# Fitting a minibinder to the helical face of a bacterial nucleotidyltransferase

The binder covered a mostly helical surface of its target, a bacterial nucleotidyltransferase. On that surface, a phenylalanine, leucines and alanines lay among polar and charged side chains, many of them lysines.

Target sequence: MNPKKRDNFLKALDSLEEAIALPIENQRDIAGIIKNFEFVYELGWKFLKAYLEDQGMESGSPKDVLTKAFQSKIINDEKIWLEIIQARNLSVHTYDRELAEKLVSNIKNDYMNSFRELKNIH

Starting minibinder, 68 residues: METEQEKYQKEAEEYFKELVELSKKSGSRELFRSAVINLYDQDIISDLDEDELKALIDLIQFAIKQLQ

All structures, and every gain, loss or tie in binding, were computed rather than measured. Each mutant was built on and compared with the reference, meaning the best design so far. Mutations were always in the binder.

## Helices 2 to 4 across the target face

The first mutant combined D51Y and L56V in helix 4. D51 had formed a salt bridge with target K46 while lying near the like-charged E42, and L56 had touched target F39. Predicted affinity fell sharply. No reliable bound arrangement emerged, so lost charge pairing and a shorter hydrophobic side chain were only possible causes.

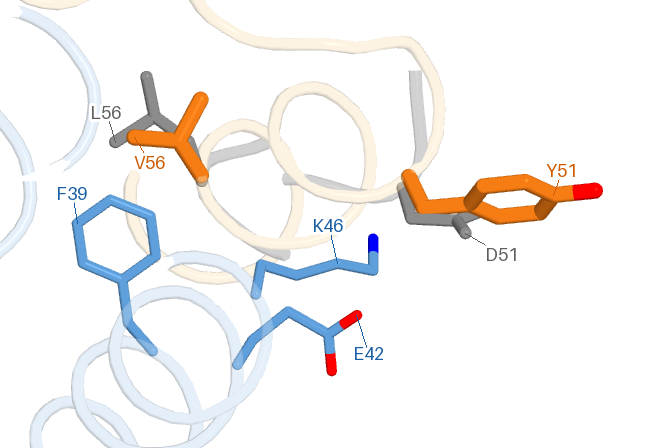
D51Y and L56V near target F39, E42 and K46, with old side chains gray, new ones orange and target residues blue. These views use one predicted model apiece and draw its polar contacts as dashes; the text goes by what most predictions agree on, which may be fewer bonds.

L31I and S34N altered helix 2, where L31 had rested on target L22 and S34 had no stable partner. The computed change in binding was an increase, and this mutant became the reference. I31 reached target A19 as well as L22, while N34 stayed unengaged. Branched isoleucine may have fitted this hydrophobic patch better, though neither mutation was tested alone.

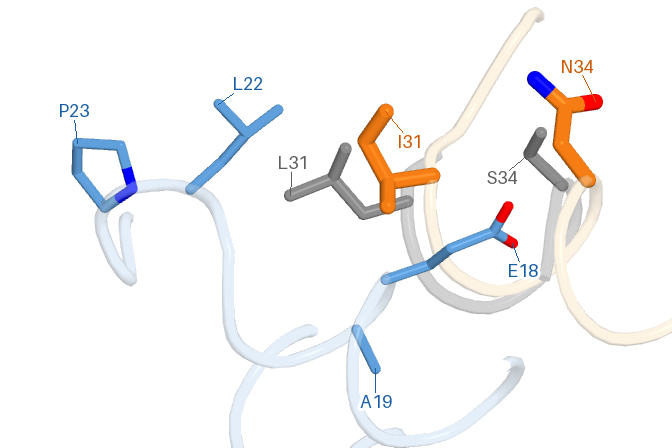
L31I and S34N near target E18, A19, L22 and P23.

I44M in helix 3 came with L59F in helix 4. I44 had contacted target N8, K11 and F39, and L59 target K35, N36 and F39. The mutant was predicted to bind about as well as the reference and was set aside. F59 kept leucine's partners, whereas M44 kept only N8. Binder D47 gained hydrogen bonds as Q42 and Q66 lost theirs, perhaps an even trade.

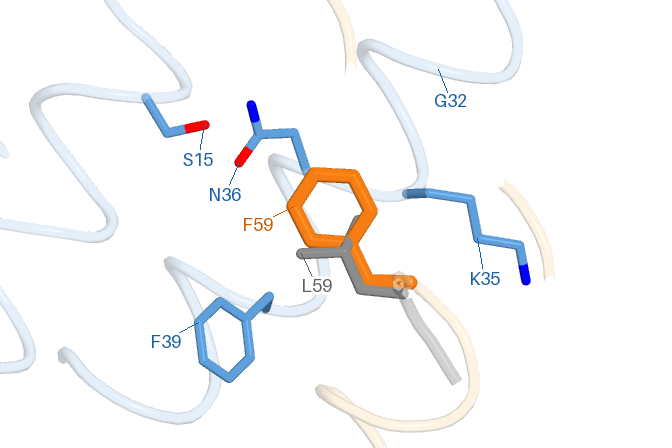
L59F near target K35, N36 and F39.

F32L and A35S changed helix 2, where F32 had lain against target G32 and N36, and A35 against target S15 and E18. The pair weakened modelled binding. L32 retained only target G32, and S35 only S15, suggesting that the helix covered less surface.

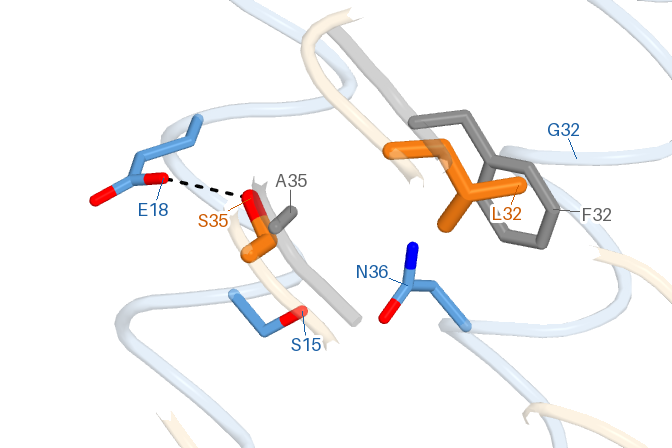
A35S and F32L near target S15, E18, G32 and N36.

L39I in helix 2 accompanied D49T in a loop. L39 had touched target K11, S15 and F39, and D49 had paired with target K5 and K46. The changes badly hurt predicted binding. I39 reached only target S15, and T49 merely grazed K5. Neutral threonine cannot form salt bridges, so both charge pairing and packing probably suffered.

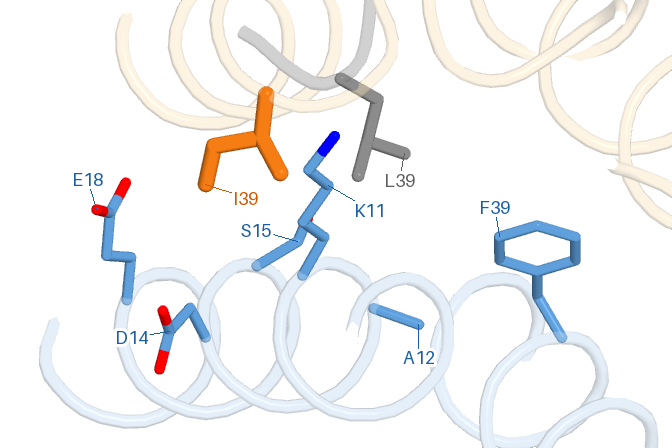
L39I near target K11, S15 and F39.

## Helix 4 and the surface around target F39

A55I and L59W enlarged two helix 4 residues. A55 had touched target F39 and E42, and L59 target K35, N36 and F39. Together they raised predicted affinity, and both were carried forward. I55 added target E38, while W59 kept the same partners. The larger side chains plausibly filled more space around F39 and along the carbon stems of its polar neighbours.

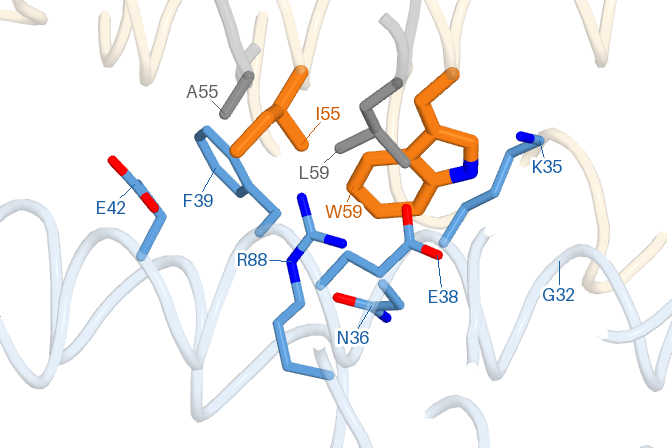
L59W and A55I near target K35, N36, E38, F39 and E42.

Q42E in helix 3 was paired with W59S. Q42 had touched target K11 and made a backbone hydrogen bond to it, and W59 had covered target K35, N36 and F39. Computed affinity dropped steeply. E42 held no lasting contact, and S59 only brushed target K35. Removing the large ring probably left a gap, although the loss at K11 may also have mattered.

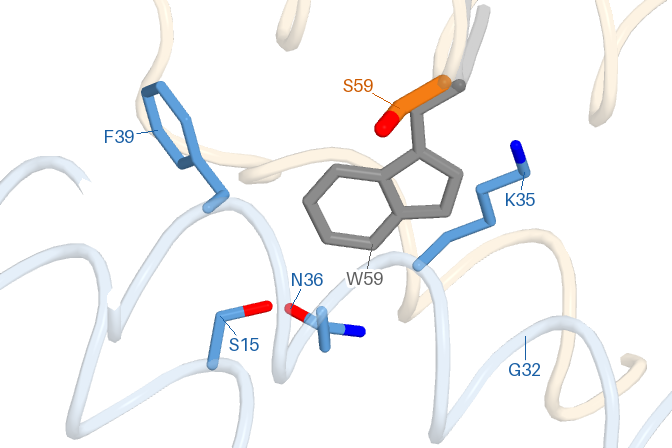
W59S near target K35, N36 and F39.

I55L and W59F replaced the isoleucine lying on target E38, F39 and E42 and the tryptophan on target K35, N36 and F39. The predicted change in binding was a large decrease. L55 kept its partners, but F59 touched only target N36. The smaller ring may have covered too little, and leucine's different branching may have fitted less closely.

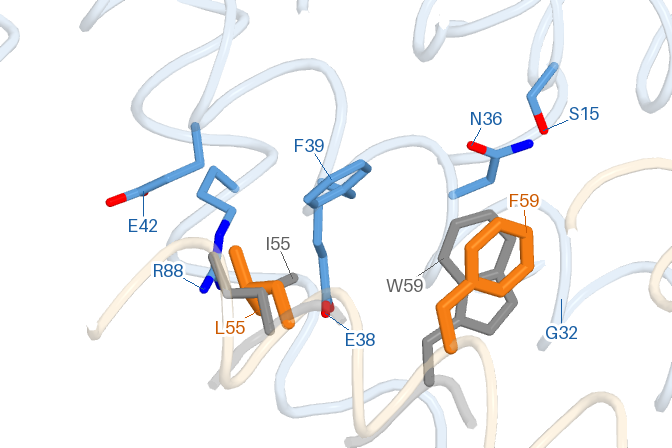
I55L and W59F near target N36, E38, F39 and E42.

D51H and I55R replaced the aspartate paired with target K46 and the isoleucine against target E38, F39 and E42. This mutant was predicted to be a far weaker binder than the reference, and it could not be placed reliably on the target. Despite the nearby glutamates, arginine may have suited the F39 surface poorly. Losing D51 was another candidate, since the earlier mutant lacking it also found no clear placement.

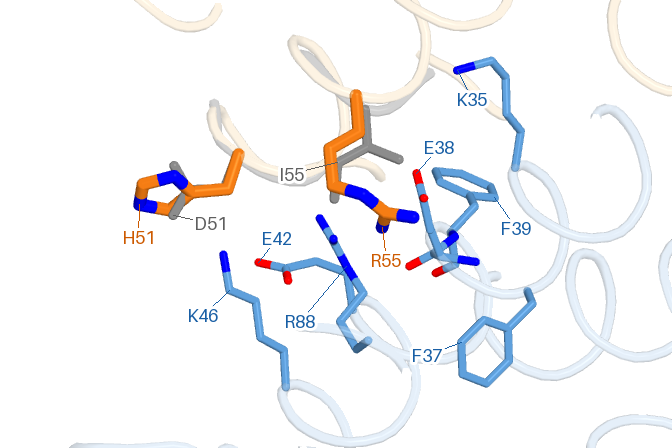
I55R and D51H, laid onto the reference's pose, near target E38, F39, E42 and K46.

## Helix 3, its neighbours and the connecting loops

A35S and I44M, previously tried with other partners, were now combined. A35 had made a backbone hydrogen bond to target S15, and I44 had touched target N8 and F39. The pair strengthened predicted binding and entered the reference. S35 kept the backbone bond, M44 added target K11, and binder D41 formed a salt bridge with that lysine as Q42 let go. This rearrangement may have helped. Both mutations had appeared in mutants that brought no gain, so context probably mattered.

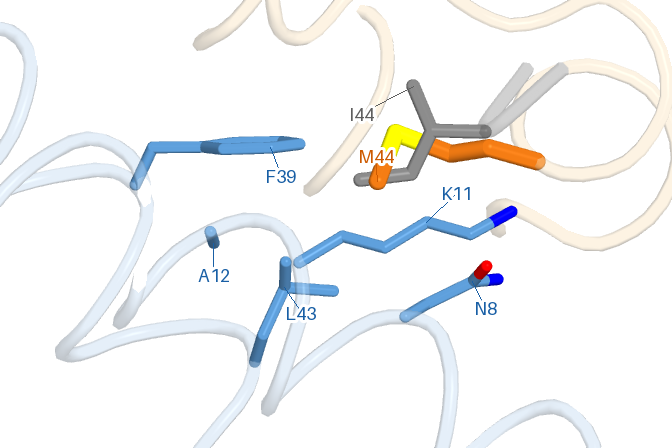
I44M near target N8, K11 and F39.

L48Y, in the loop before helix 4, came with W59F. Both old residues had touched target F39, and W59 also K35 and N36. The changes greatly hurt computed binding. Y48 added target N8 and F59 kept its partners, but binder M44 lost target F39. The new loop ring may have displaced the methionine.

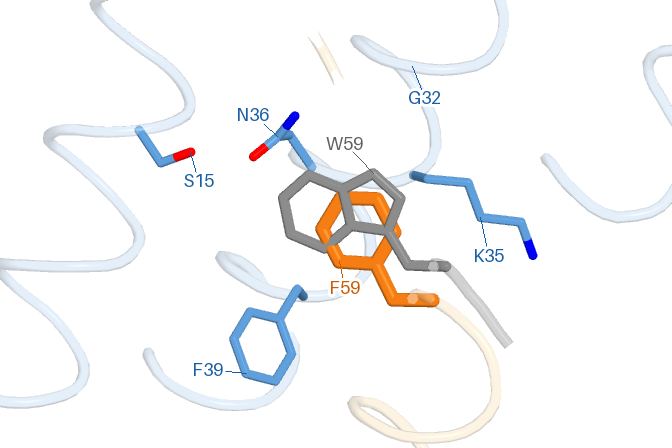
W59F near target K35, N36 and F39.

I31T and L48F followed. I31 had contacted target A19, L22 and D29, and L48 target F39. Their effect was to lower predicted affinity sharply. The more polar T31 kept only A19. F48 added target N8 and L43, yet binder M44 again lost target F39. Crowding in the loop and reduced hydrophobic contact at position 31 could both have contributed.

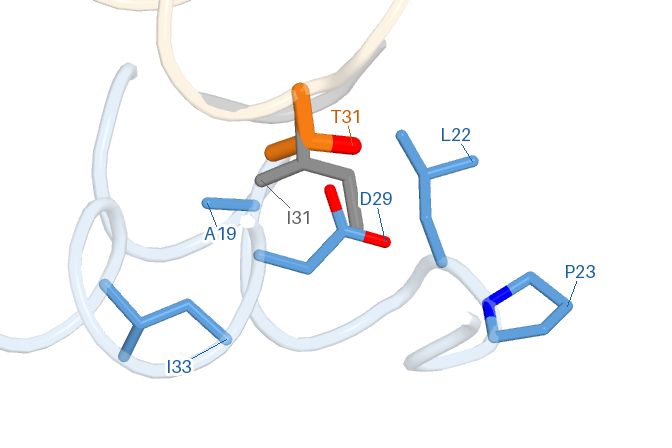
I31T near target A19, L22 and D29.

L39M in helix 2 was joined by Q66T in helix 4. L39 had touched target K11, A12 and F39, and Q66 target R28. Predicted affinity was roughly maintained, and the reference stayed. M39 kept those partners and added target S15, while T66 still met R28. Flexible, hydrophobic methionine seemed an adequate substitute for leucine.

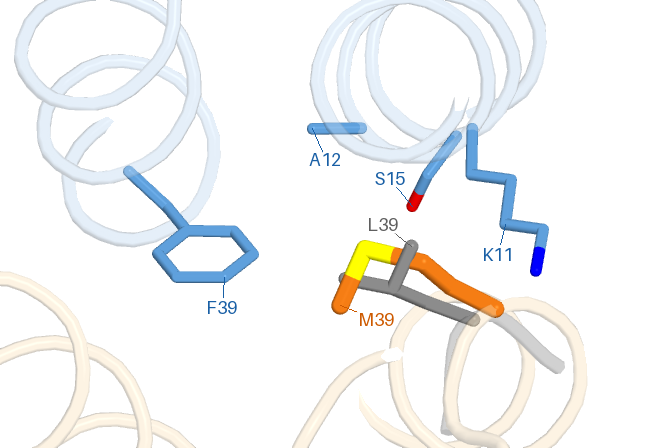
L39M near target K11, A12, S15 and F39.

R29G changed a loop residue with no stable partner, while I55S replaced the side chain on target E38, F39 and E42. The computed change in binding was a steep decrease. S55 disengaged, G29 only skimmed the target, and binder E30 lost its salt bridge to target R28. Lost hydrophobic packing was a likely cause, possibly compounded by a looser loop.

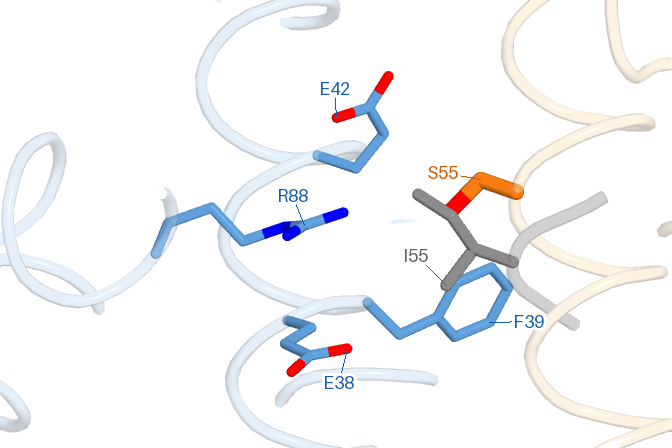
I55S near target E38, F39 and E42.

S28G and L48Y altered two loops. S28 had made no persistent contact, and L48 had rested on target F39. The mutant was predicted to bind much more weakly than the reference. G28 stayed unengaged, and Y48 added target N8 and L43. As with every aromatic tried at position 48, binder M44 lost target F39, suggesting competition for space.

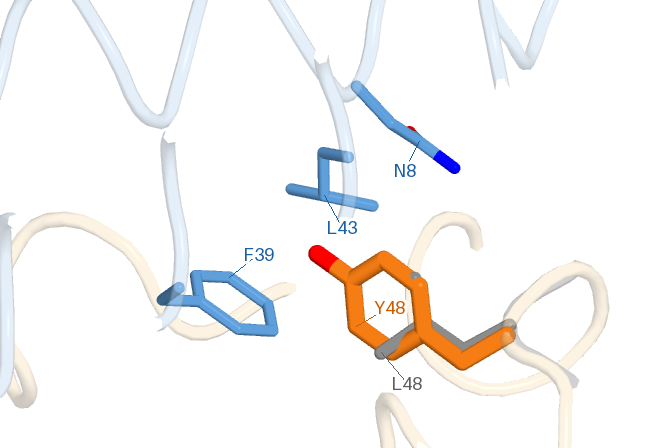
L48Y near target N8, F39 and L43.

R29G and W59F were then combined, replacing the unengaged loop arginine and the tryptophan on target K35, N36 and F39. They weakened modelled binding. G29 found no partner, and F59 lost target F39. This fitted a preference for the larger ring, although glycine's share could not be separated.

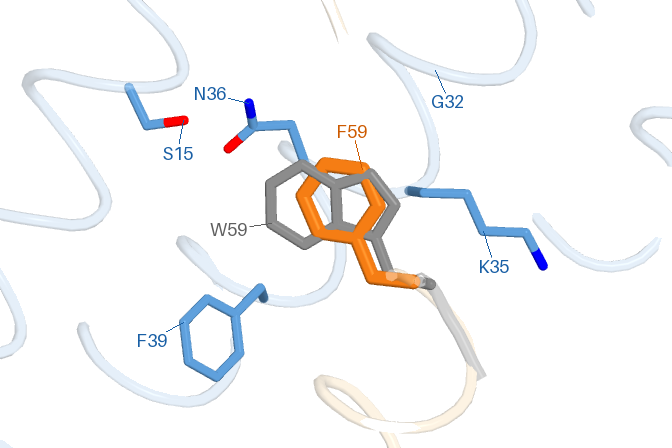
W59F beside target K35, N36 and F39.

## Helix 2 and the surface around target S15

S28G in the loop and N38D in helix 2 replaced residues without stable target contacts. The pair was about neutral for predicted binding and was not kept. Neither new residue engaged the target. Binder I31 lost target A19 and L22, and binder E30 its salt bridge, while binder R33 gained L22. These contacts did not readily explain the tie.

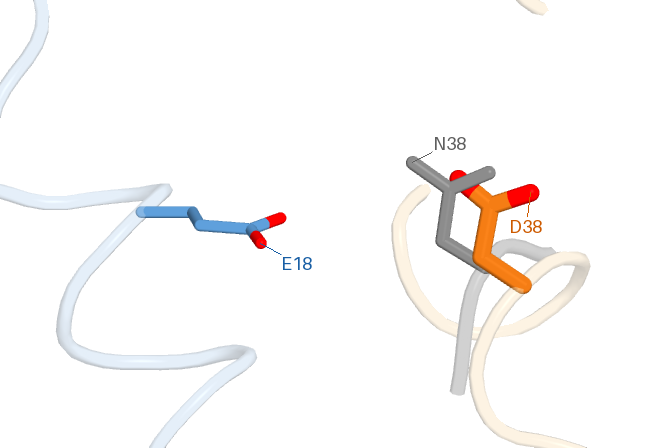
N38D near target E18.

S35I came with D43N in helix 3. S35 had made a backbone hydrogen bond to target S15, and D43 had grazed target K4. Together they lowered predicted affinity. I35 lay against target S15 and A19 without that bond, N43 had no partner, and binder I31 and F32 lost contacts. Added bulk may have nudged helix 2 out of place.

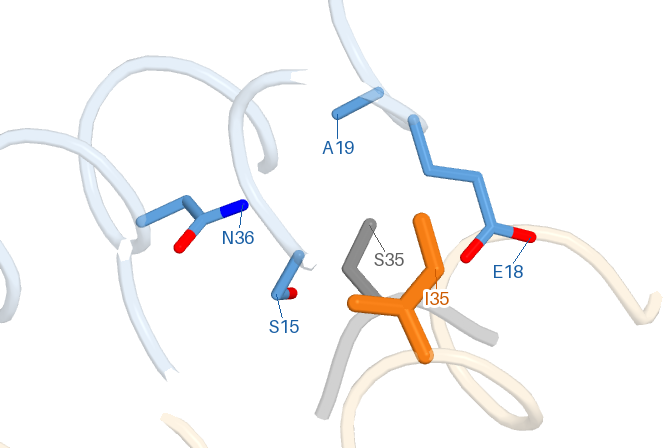
S35I near target S15 and A19.

S35A and I37S replaced the serine bonded through the backbone to target S15 and a helix 2 isoleucine with no regular target partner. Computed affinity decreased. Neither new residue held a contact, and binder E30 lost its salt bridge to target R28. Alanine had supported the backbone bond earlier, so I37S may have contributed by unsettling the binder's own fold.

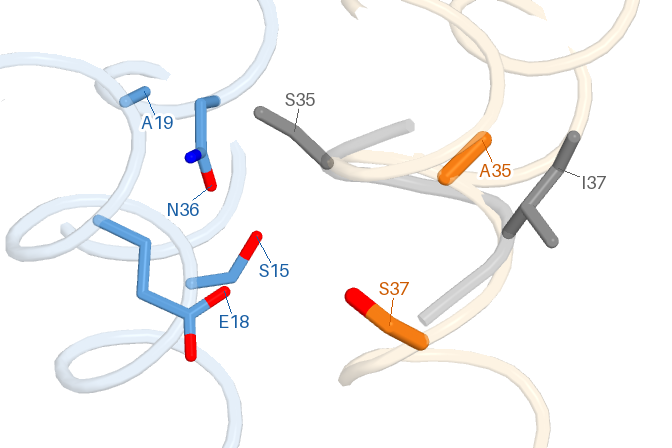
S35A and I37S near target S15, E18, A19 and N36.

## The whole interface

The best design arose from the A35S and I44M mutant and also carried L31I, S34N, A55I and L59W. It was predicted to bind far better than the start.

Final sequence: METEQEKYQKEAEEYFKELVELSKKSGSREIFRNSVINLYDQDMISDLDEDELKILIDWIQFAIKQLQ

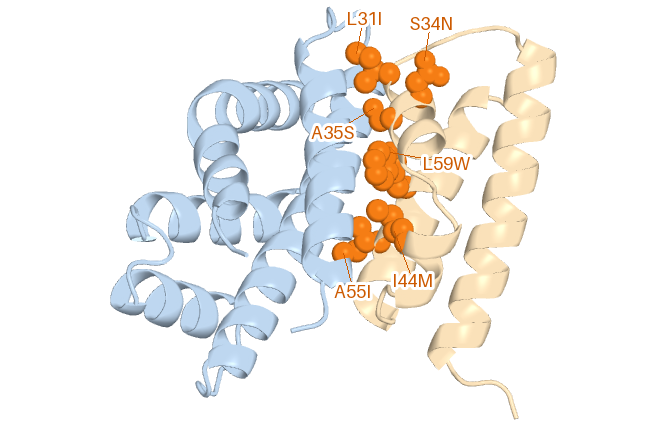
The final complex, with the target pale blue, the binder pale orange and side chains that differ from the start as orange spheres.

The predictions favored a hydrophobic cluster around target F39, made of binder L39, M44, L48, I55, L56 and W59. Shape appeared to matter, with isoleucine preferred at 55, tryptophan at 59, leucine at 48, and either leucine or methionine at 39. Helix 2 fared best with isoleucine at 31, phenylalanine at 32 and a small residue such as serine at 35. Around this core, binder E30 paired with target R28, D41 with target K11, D49 and D51 with target K46, and D58 with target K35.

Because mutations came in pairs, each single-position preference remained an inference. Within that limit, the predictions favored keeping the acidic rim, particularly D49 and D51, and avoiding aromatics at 48, bulk at 35, serine at 55 or 59, arginine at 55 and threonine at 31.